Binder variants against a bacterial DUF433 domain-containing protein

The binder covered a mostly helical surface of its target, a bacterial DUF433 domain-containing protein. Alanines, valines and other nonpolar residues made up much of this patch, alongside aromatic rings, several glutamates and a few stretches of loop.

Target sequence: MQNLTRITRNPEVMGGKPCIRGMRVTVGTIVGLMASGHSANDILKAYPYLEEADIYEALAYAAWRAEEIEVPLISA

Starting minibinder, 78 residues: QSFAEFNLSLMSAAEAREIRRERRAARRSGSQAALLAVYRKATKLAARSPGVLDKVLAFFKAHPRVAAKFARFARERQ

Backbone model:
Amino acid sequence: MQNLTRITRNPEVMGGKPCIRGMRVTVGTIVGLMASGHSANDILKAYPYLEEADIYEALAYAAWRAEEIEVPLISA
Amino acid sequence: QSFAEFNLSLMSAAEAREIRRERRAARRSGSQAALLAVYRKATKLAARSPGVLDKVLAFFKAHPRVAAKFARFARERQ
């Protein structure tokens, strides 16, 4: 379980926002950059401590959260 | 097309079919824990794909409504 995610939440880091591996880099920051059209290379250049897997897990976490909040329409 | 469906395109057809089946069952059960487990499994399978982040960028460019949804999520920090 804990080795399957790179997303951490610590009240002392960024106010408890979900961050990457305990660093002061939030999921929201990474997701926002990709959604705005920045490439993975742009992000890794700005945050060289990150790995590609960090970026993808941040995106997948956001997708899971968005899917969990929205109630799907289910038709028979 | 949702980002969850895009993830399914990054694995084998057999794996994607199994994930869709598990997701439907989890949604019908009403269990958030079961649903989370399916999303974690799908994420792990999709992450095996080389070049996945180039594909994600292309996906957002092709699906601006999904990109806008993720940008809104990022601004709200949810």

All structures and binding outcomes here were predicted by a model, and none was measured experimentally.

At the start, binder helix 1 laid Phe3 against target Leu59 and Ala63, while helix 3 ran past target Tyr56, Ala60 and Trp64. Helix 4 covered target Met34 and the loop just beyond it, and helix 5 rested on target Val31 and Ala62. Each candidate was made by one or more swaps in the template, meaning the best design so far, and was compared with it. Swaps always refer to binder positions.

1. A4L was expected to enhance affinity. In helix 1, Ala4 had only grazed target Glu67, whereas Leu4 formed a backbone hydrogen bond with it. Salt bridges also appeared from binder Arg23 to target Glu68 and from binder Arg40 to target Glu57. A leucine side chain cannot hydrogen bond, so it probably acted by adjusting how the binder sat. This candidate became the template.

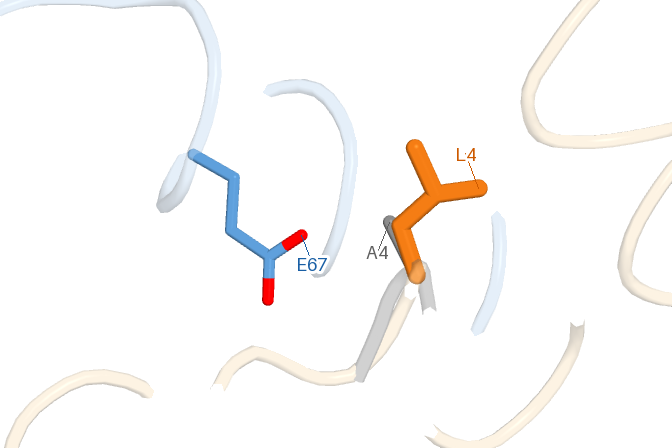
The A4L swap beside target Glu67, with the old side chain in gray, the new one in orange and the target in blue. Each close-up shows one of several predicted models, with close polar atoms joined by dashes; the text counts only contacts that most of the models share.

2. R40N+A67V scored far below the template. In helix 3, Asn40 touched target Asn3 but lacked the arginine's salt bridge to Glu57, while Val67 in helix 5 settled against target Ala35. The binder shifted, and its Arg23 and Arg27 lost their salt bridges to target Glu68. Either swap could have caused the movement.

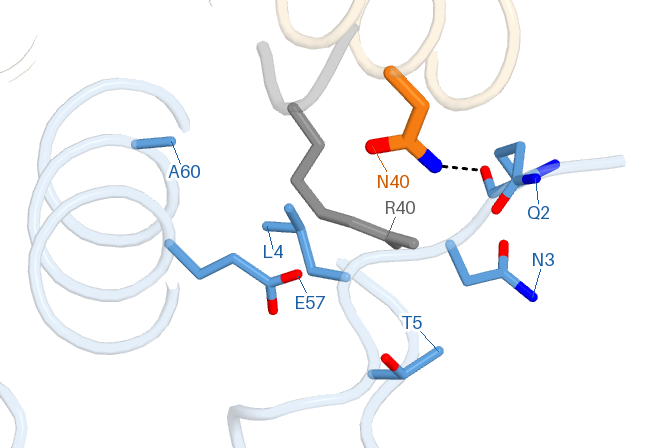
R40N among target Asn3, Thr5, Glu57 and their neighbours.

3. R27K left predicted affinity about unchanged. Lysine kept the salt bridge from this helix 2 position to target Glu68, suggesting that either long, positive side chain could serve. The template retained Arg27.

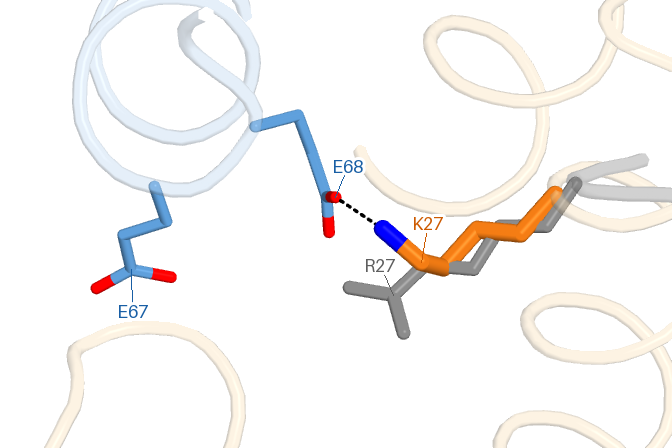
R27K next to target Glu67 and Glu68.

4. With R23Y, the candidate scored about level with the template. In helix 2, the salt bridge to target Glu68 gave way to a hydrogen bond and packing against the same residue. These may have compensated for the missing charge, although binder Leu4 also lost its backbone bond to target Glu67. The swap was not kept.

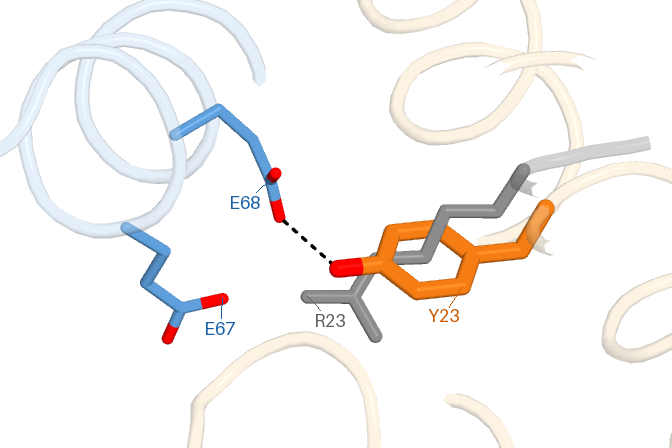
R23Y with target Glu67 and Glu68.

5. L53E+F60L made little difference to expected affinity and was set aside. In helix 4, Leu53 had lain against target Ala40, Glu52, Ile55 and Tyr56. The new glutamate still met Ala40 and hydrogen bonded to target Asn41, but approached the like charge of Glu52. Binder Leu60 held target Met34 without the phenylalanine's reach to Ala35 and Leu59. Binder Phe70 picked up Leu59, perhaps offsetting that loss.

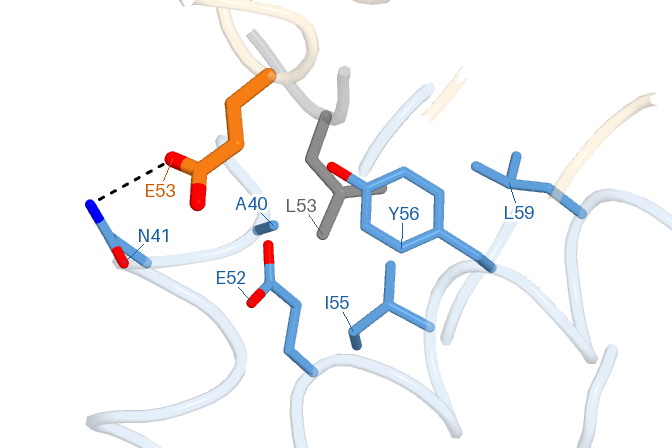
L53E surrounded by target residues including Ala40, Asn41, Glu52 and Tyr56.

6. A74K+Q78E was expected to reduce affinity sharply. In helix 5, Ala74 had sat against target Gly28, whereas the lysine met Gly32. The binder's terminal Gln78 had touched target Pro18 and bonded to the backbone of Gly28, but the glutamate only brushed Lys17. Crowding by lysine or loss of glutamine's hydrogen bond donor could each explain the drop.

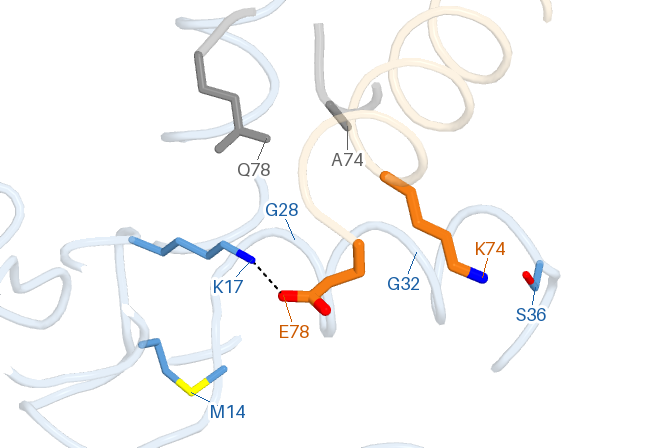
A74K+Q78E near target Lys17, Gly28 and Gly32, with the old binder overlaid on the new pose.

7. R27H+A47V scored on a par with the template, which stayed in place. Binder His27 replaced the salt bridge to target Glu68 with a hydrogen bond, and Val47 in helix 3 leaned on target Tyr56 as alanine had. Both positions kept their partners, which probably explains the tolerance.

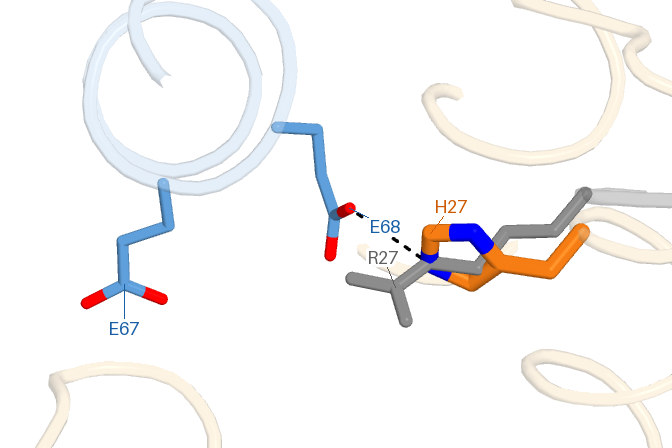
R27H alongside target Glu67 and Glu68.

8. For S2E+R40K, predicted affinity held steady. Binder Lys40 preserved the salt bridge to target Glu57 and added a hydrogen bond to the backbone of target Asn3. Near the binder's amino terminus, Glu2 gained a backbone bond to target Glu67 but brought two negative charges together. Gains and costs may have cancelled, and neither swap was carried forward.

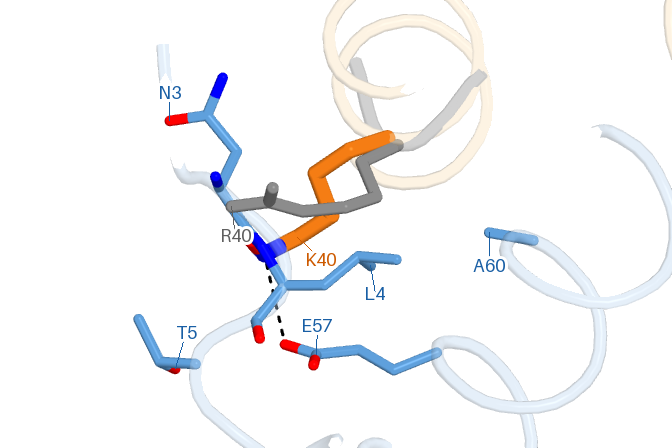
R40K with target Asn3, Leu4, Thr5, Glu57 and Ala60.

9. Q32T+F73N fell far below the template. Gln32 in helix 3 had hydrogen bonded to target Trp64 and touched Ile69, but the shorter threonine hardly reached the target. Phe73 in helix 5 had covered target Val27, Tyr61, Ala62 and Arg65, whereas asparagine met only Ala66. Uncovering that largely nonpolar patch was a plausible cost, though this pair could not separate the two effects.

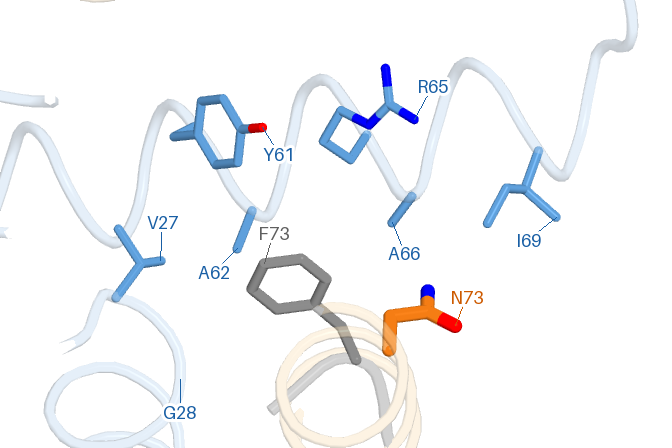
F73N amid target residues including Val27, Tyr61, Ala62, Arg65 and Ala66.

10. F73V scored about the same as the template and was not adopted. Valine kept target Arg65 and exchanged the ring's other partners for Ala66 and Glu70. Nearby, binder Ala74 gained contact with target Val31, and binder Lys69 bonded to the backbone of target Ala66. An aromatic ring therefore seemed dispensable when a smaller nonpolar group let helix 5 find other contacts.

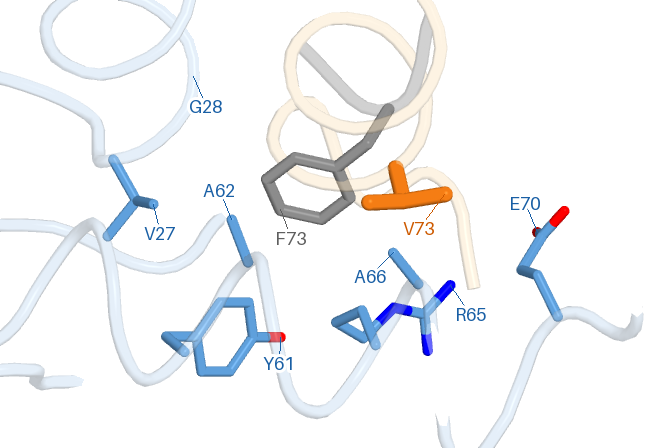
F73V near target Tyr61, Ala62, Arg65, Ala66 and Glu70.

11. F3G+Y39L was expected to reduce affinity greatly. Binder Phe3 had covered target Leu59 and Ala63, while Tyr39 in helix 3 had spanned target Ala63, Trp64, Glu67 and Glu68, hydrogen bonding to the last. The model could not place this candidate reliably, so its contacts were unknown. Removing both rings probably stripped away important packing, and glycine may also have loosened helix 1.

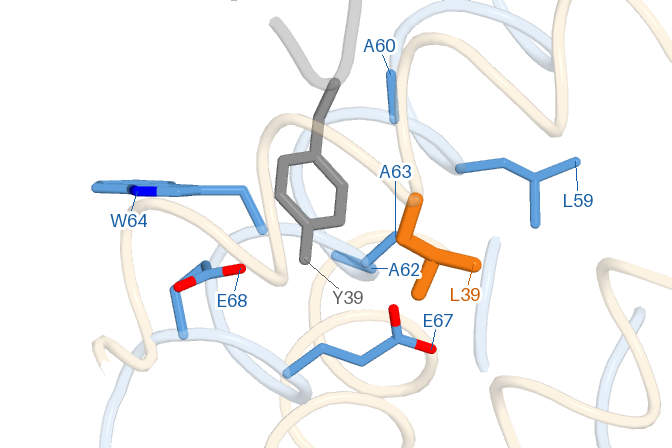
Y39L near target Ala63, Trp64, Glu67 and Glu68, with the variant superimposed on the earlier design's pose.

12. F60A+F73N scored far below the template. Binder Ala60 made no lasting contact where phenylalanine had covered target Met34, Ala35 and Leu59, and binder Asn73 touched only target Val31. The binder moved, drawing its Leu57 away from target His38 and Ser39. Losing large nonpolar groups from helices 4 and 5 together probably left too little to hold the original position.

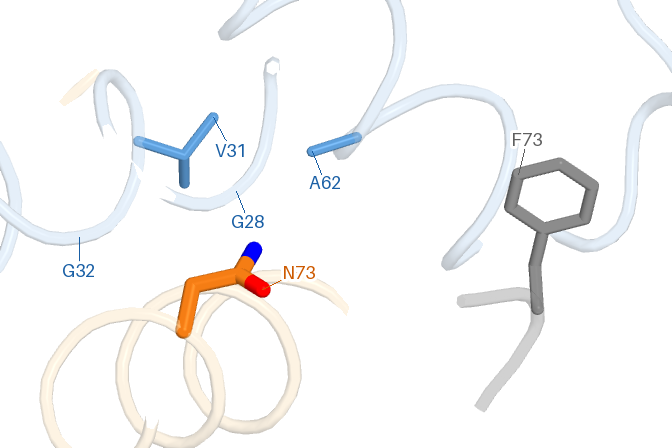
F73N with target Gly28, Val31, Gly32 and Ala62, the old binder being overlaid on the new pose.

13. A33E+A67R scored above the template. Arg67 in helix 5 lay against target Ala35, which alanine had scarcely reached, while Glu33 in helix 3, like the alanine before it, had no stable target partner. Binder Phe70 gained target Leu59 and binder Phe73 gained target Val31, although the salt bridge from binder Arg40 to target Glu57 disappeared. Fuller packing by helix 5 may explain the gain, but neither swap could be credited alone. Both joined A4L in the new template.

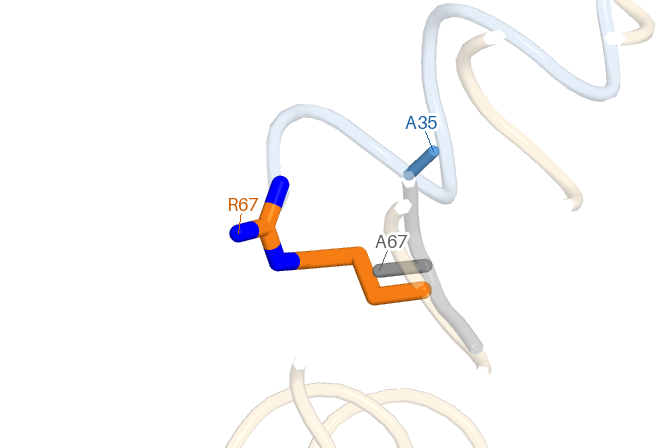
A67R beside target Ala35.

14. Q32E was expected to leave affinity much as it was. Glutamate, similar in size to glutamine, still touched target Ile69 and made a backbone hydrogen bond with Trp64, though it no longer packed against that tryptophan. The position appeared to accept a negative charge without profiting from it, and Gln32 stayed.

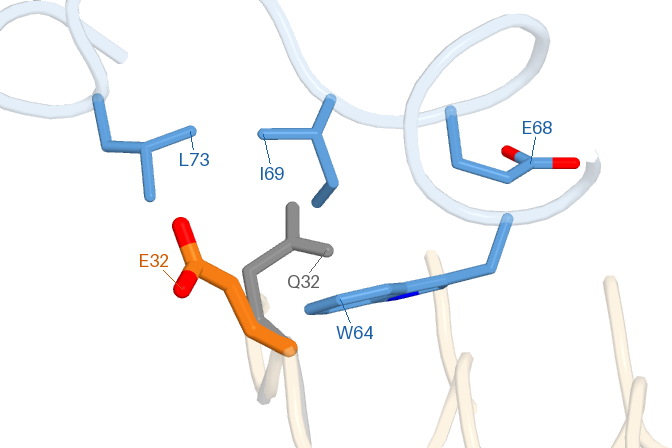
Q32E with target Trp64, Glu68, Ile69 and Leu73.

15. After A47Q, the candidate scored roughly even with the template. Glutamine rested on target Tyr56, as alanine and valine had, so this helix 3 site seemed to have room for a longer side chain but little use for one. Ala47 was retained.

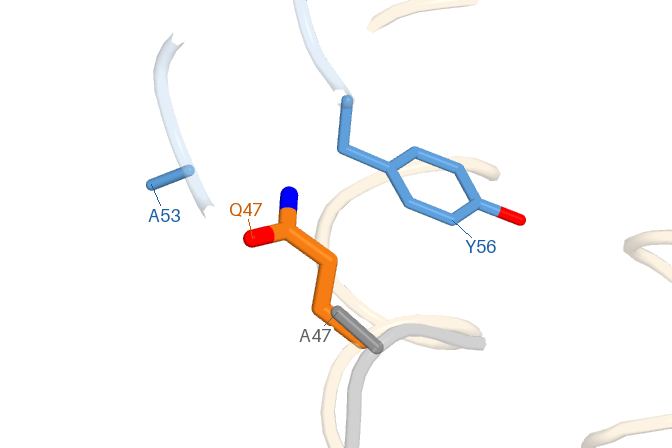
A47Q next to target Ala53 and Tyr56.

16. R27K+F60Q was expected to reduce affinity. Binder Gln60 hydrogen bonded to the backbone of target Met34 but gave up the ring's packing on Met34, Ala35 and Leu59. Binder Lys27 this time failed to hold target Glu68. Since R27K alone had been neutral on the previous template, a polar group on a nonpolar patch at position 60 was the likelier cause.

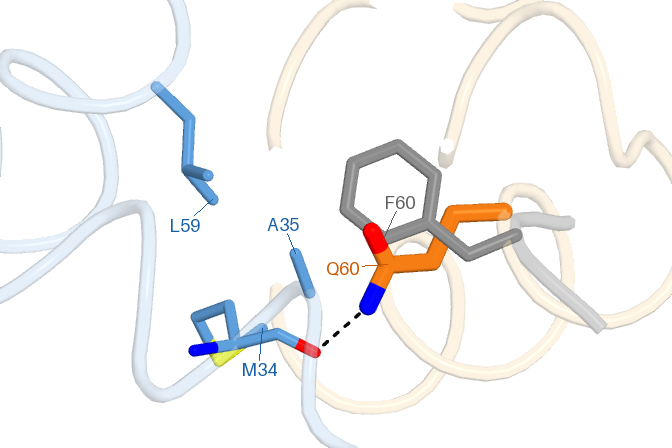
F60Q facing target Met34, Ala35 and Leu59.

17. F73Q on its own scored far below the template. The ring's contacts with target Val27, Val31, Tyr61, Ala62 and Arg65 gave way to contact with Ala66. The binder shifted, separating its Gln32 from target Trp64 and its Phe3 from target Leu59. Because the smaller valine had been tolerated here, polarity seemed a better explanation than lost bulk.

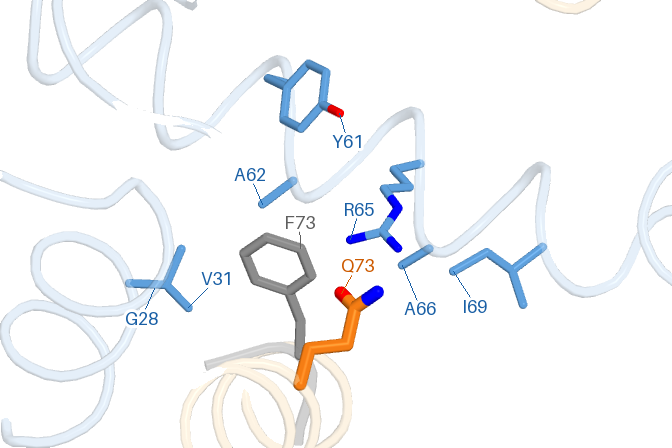
F73Q among target residues including Val31, Tyr61, Ala62, Arg65 and Ala66.

18. F70Y+E76D brought a large drop in expected affinity. Phe70 in helix 5 had nestled among target Val31, Leu59, Ala62 and Ala63, whereas tyrosine met Ala63 and Ala66. The binder moved and lost its salt bridges to target Glu68. Binder position 76, in a loop, had no consistent target contact before or after, so suspicion fell mainly on the tyrosine hydroxyl, which would be costly to bury among nonpolar groups.

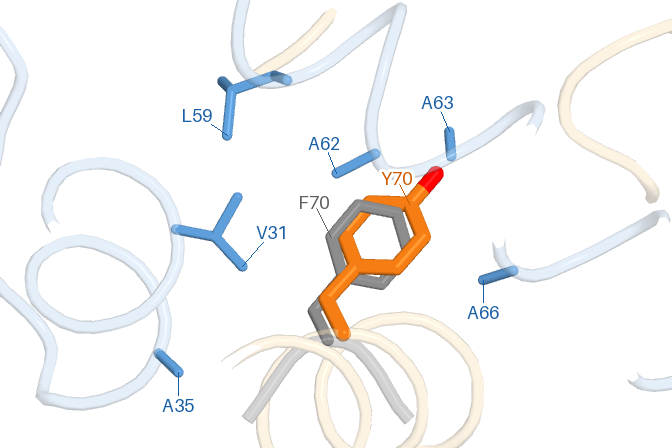
F70Y near target Val31, Leu59, Ala62, Ala63 and Ala66.

The best design overall was candidate 13, which carried A4L+A33E+A67R and scored far above the start, with a confidently predicted interface.

Final sequence: QSFLEFNLSLMSAAEAREIRRERRAARRSGSQEALLAVYRKATKLAARSPGVLDKVLAFFKAHPRVRAKFARFARERQ

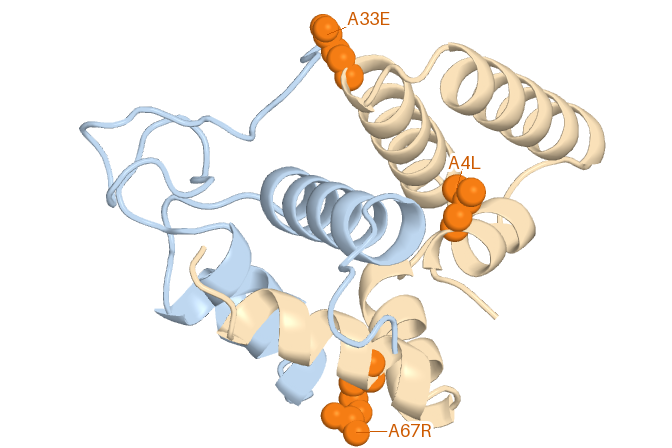
The final complex, with the target in pale blue, the binder in pale orange and the side chains that differ from the start as orange spheres.

Taken together, the predictions favored nonpolar binder side chains over target Val31, Met34, Leu59, Ala62 and Ala63. Binder Phe3, Phe60, Phe70 and Phe73 supplied much of this cover, with Tyr39 extending it to target Trp64. Leucine at 60 and valine at 73 were tolerated. The best design also had leucine at 4 and arginine at 67, the latter tested only together with glutamate at 33.

The polar contacts allowed more freedom. Target Glu68 accepted a positive charge or a hydrogen bonding group from binder position 23 or 27, and position 40 accepted arginine or lysine, although its salt bridge was not essential. The clearest thing to avoid was a polar amide at binder position 73. With less certainty, since the swaps came in pairs, the predictions also disfavored alanine or glutamine at 60, tyrosine at 70, removing the rings at 3 and 39 together, and the combinations R40N+A67V and A74K+Q78E.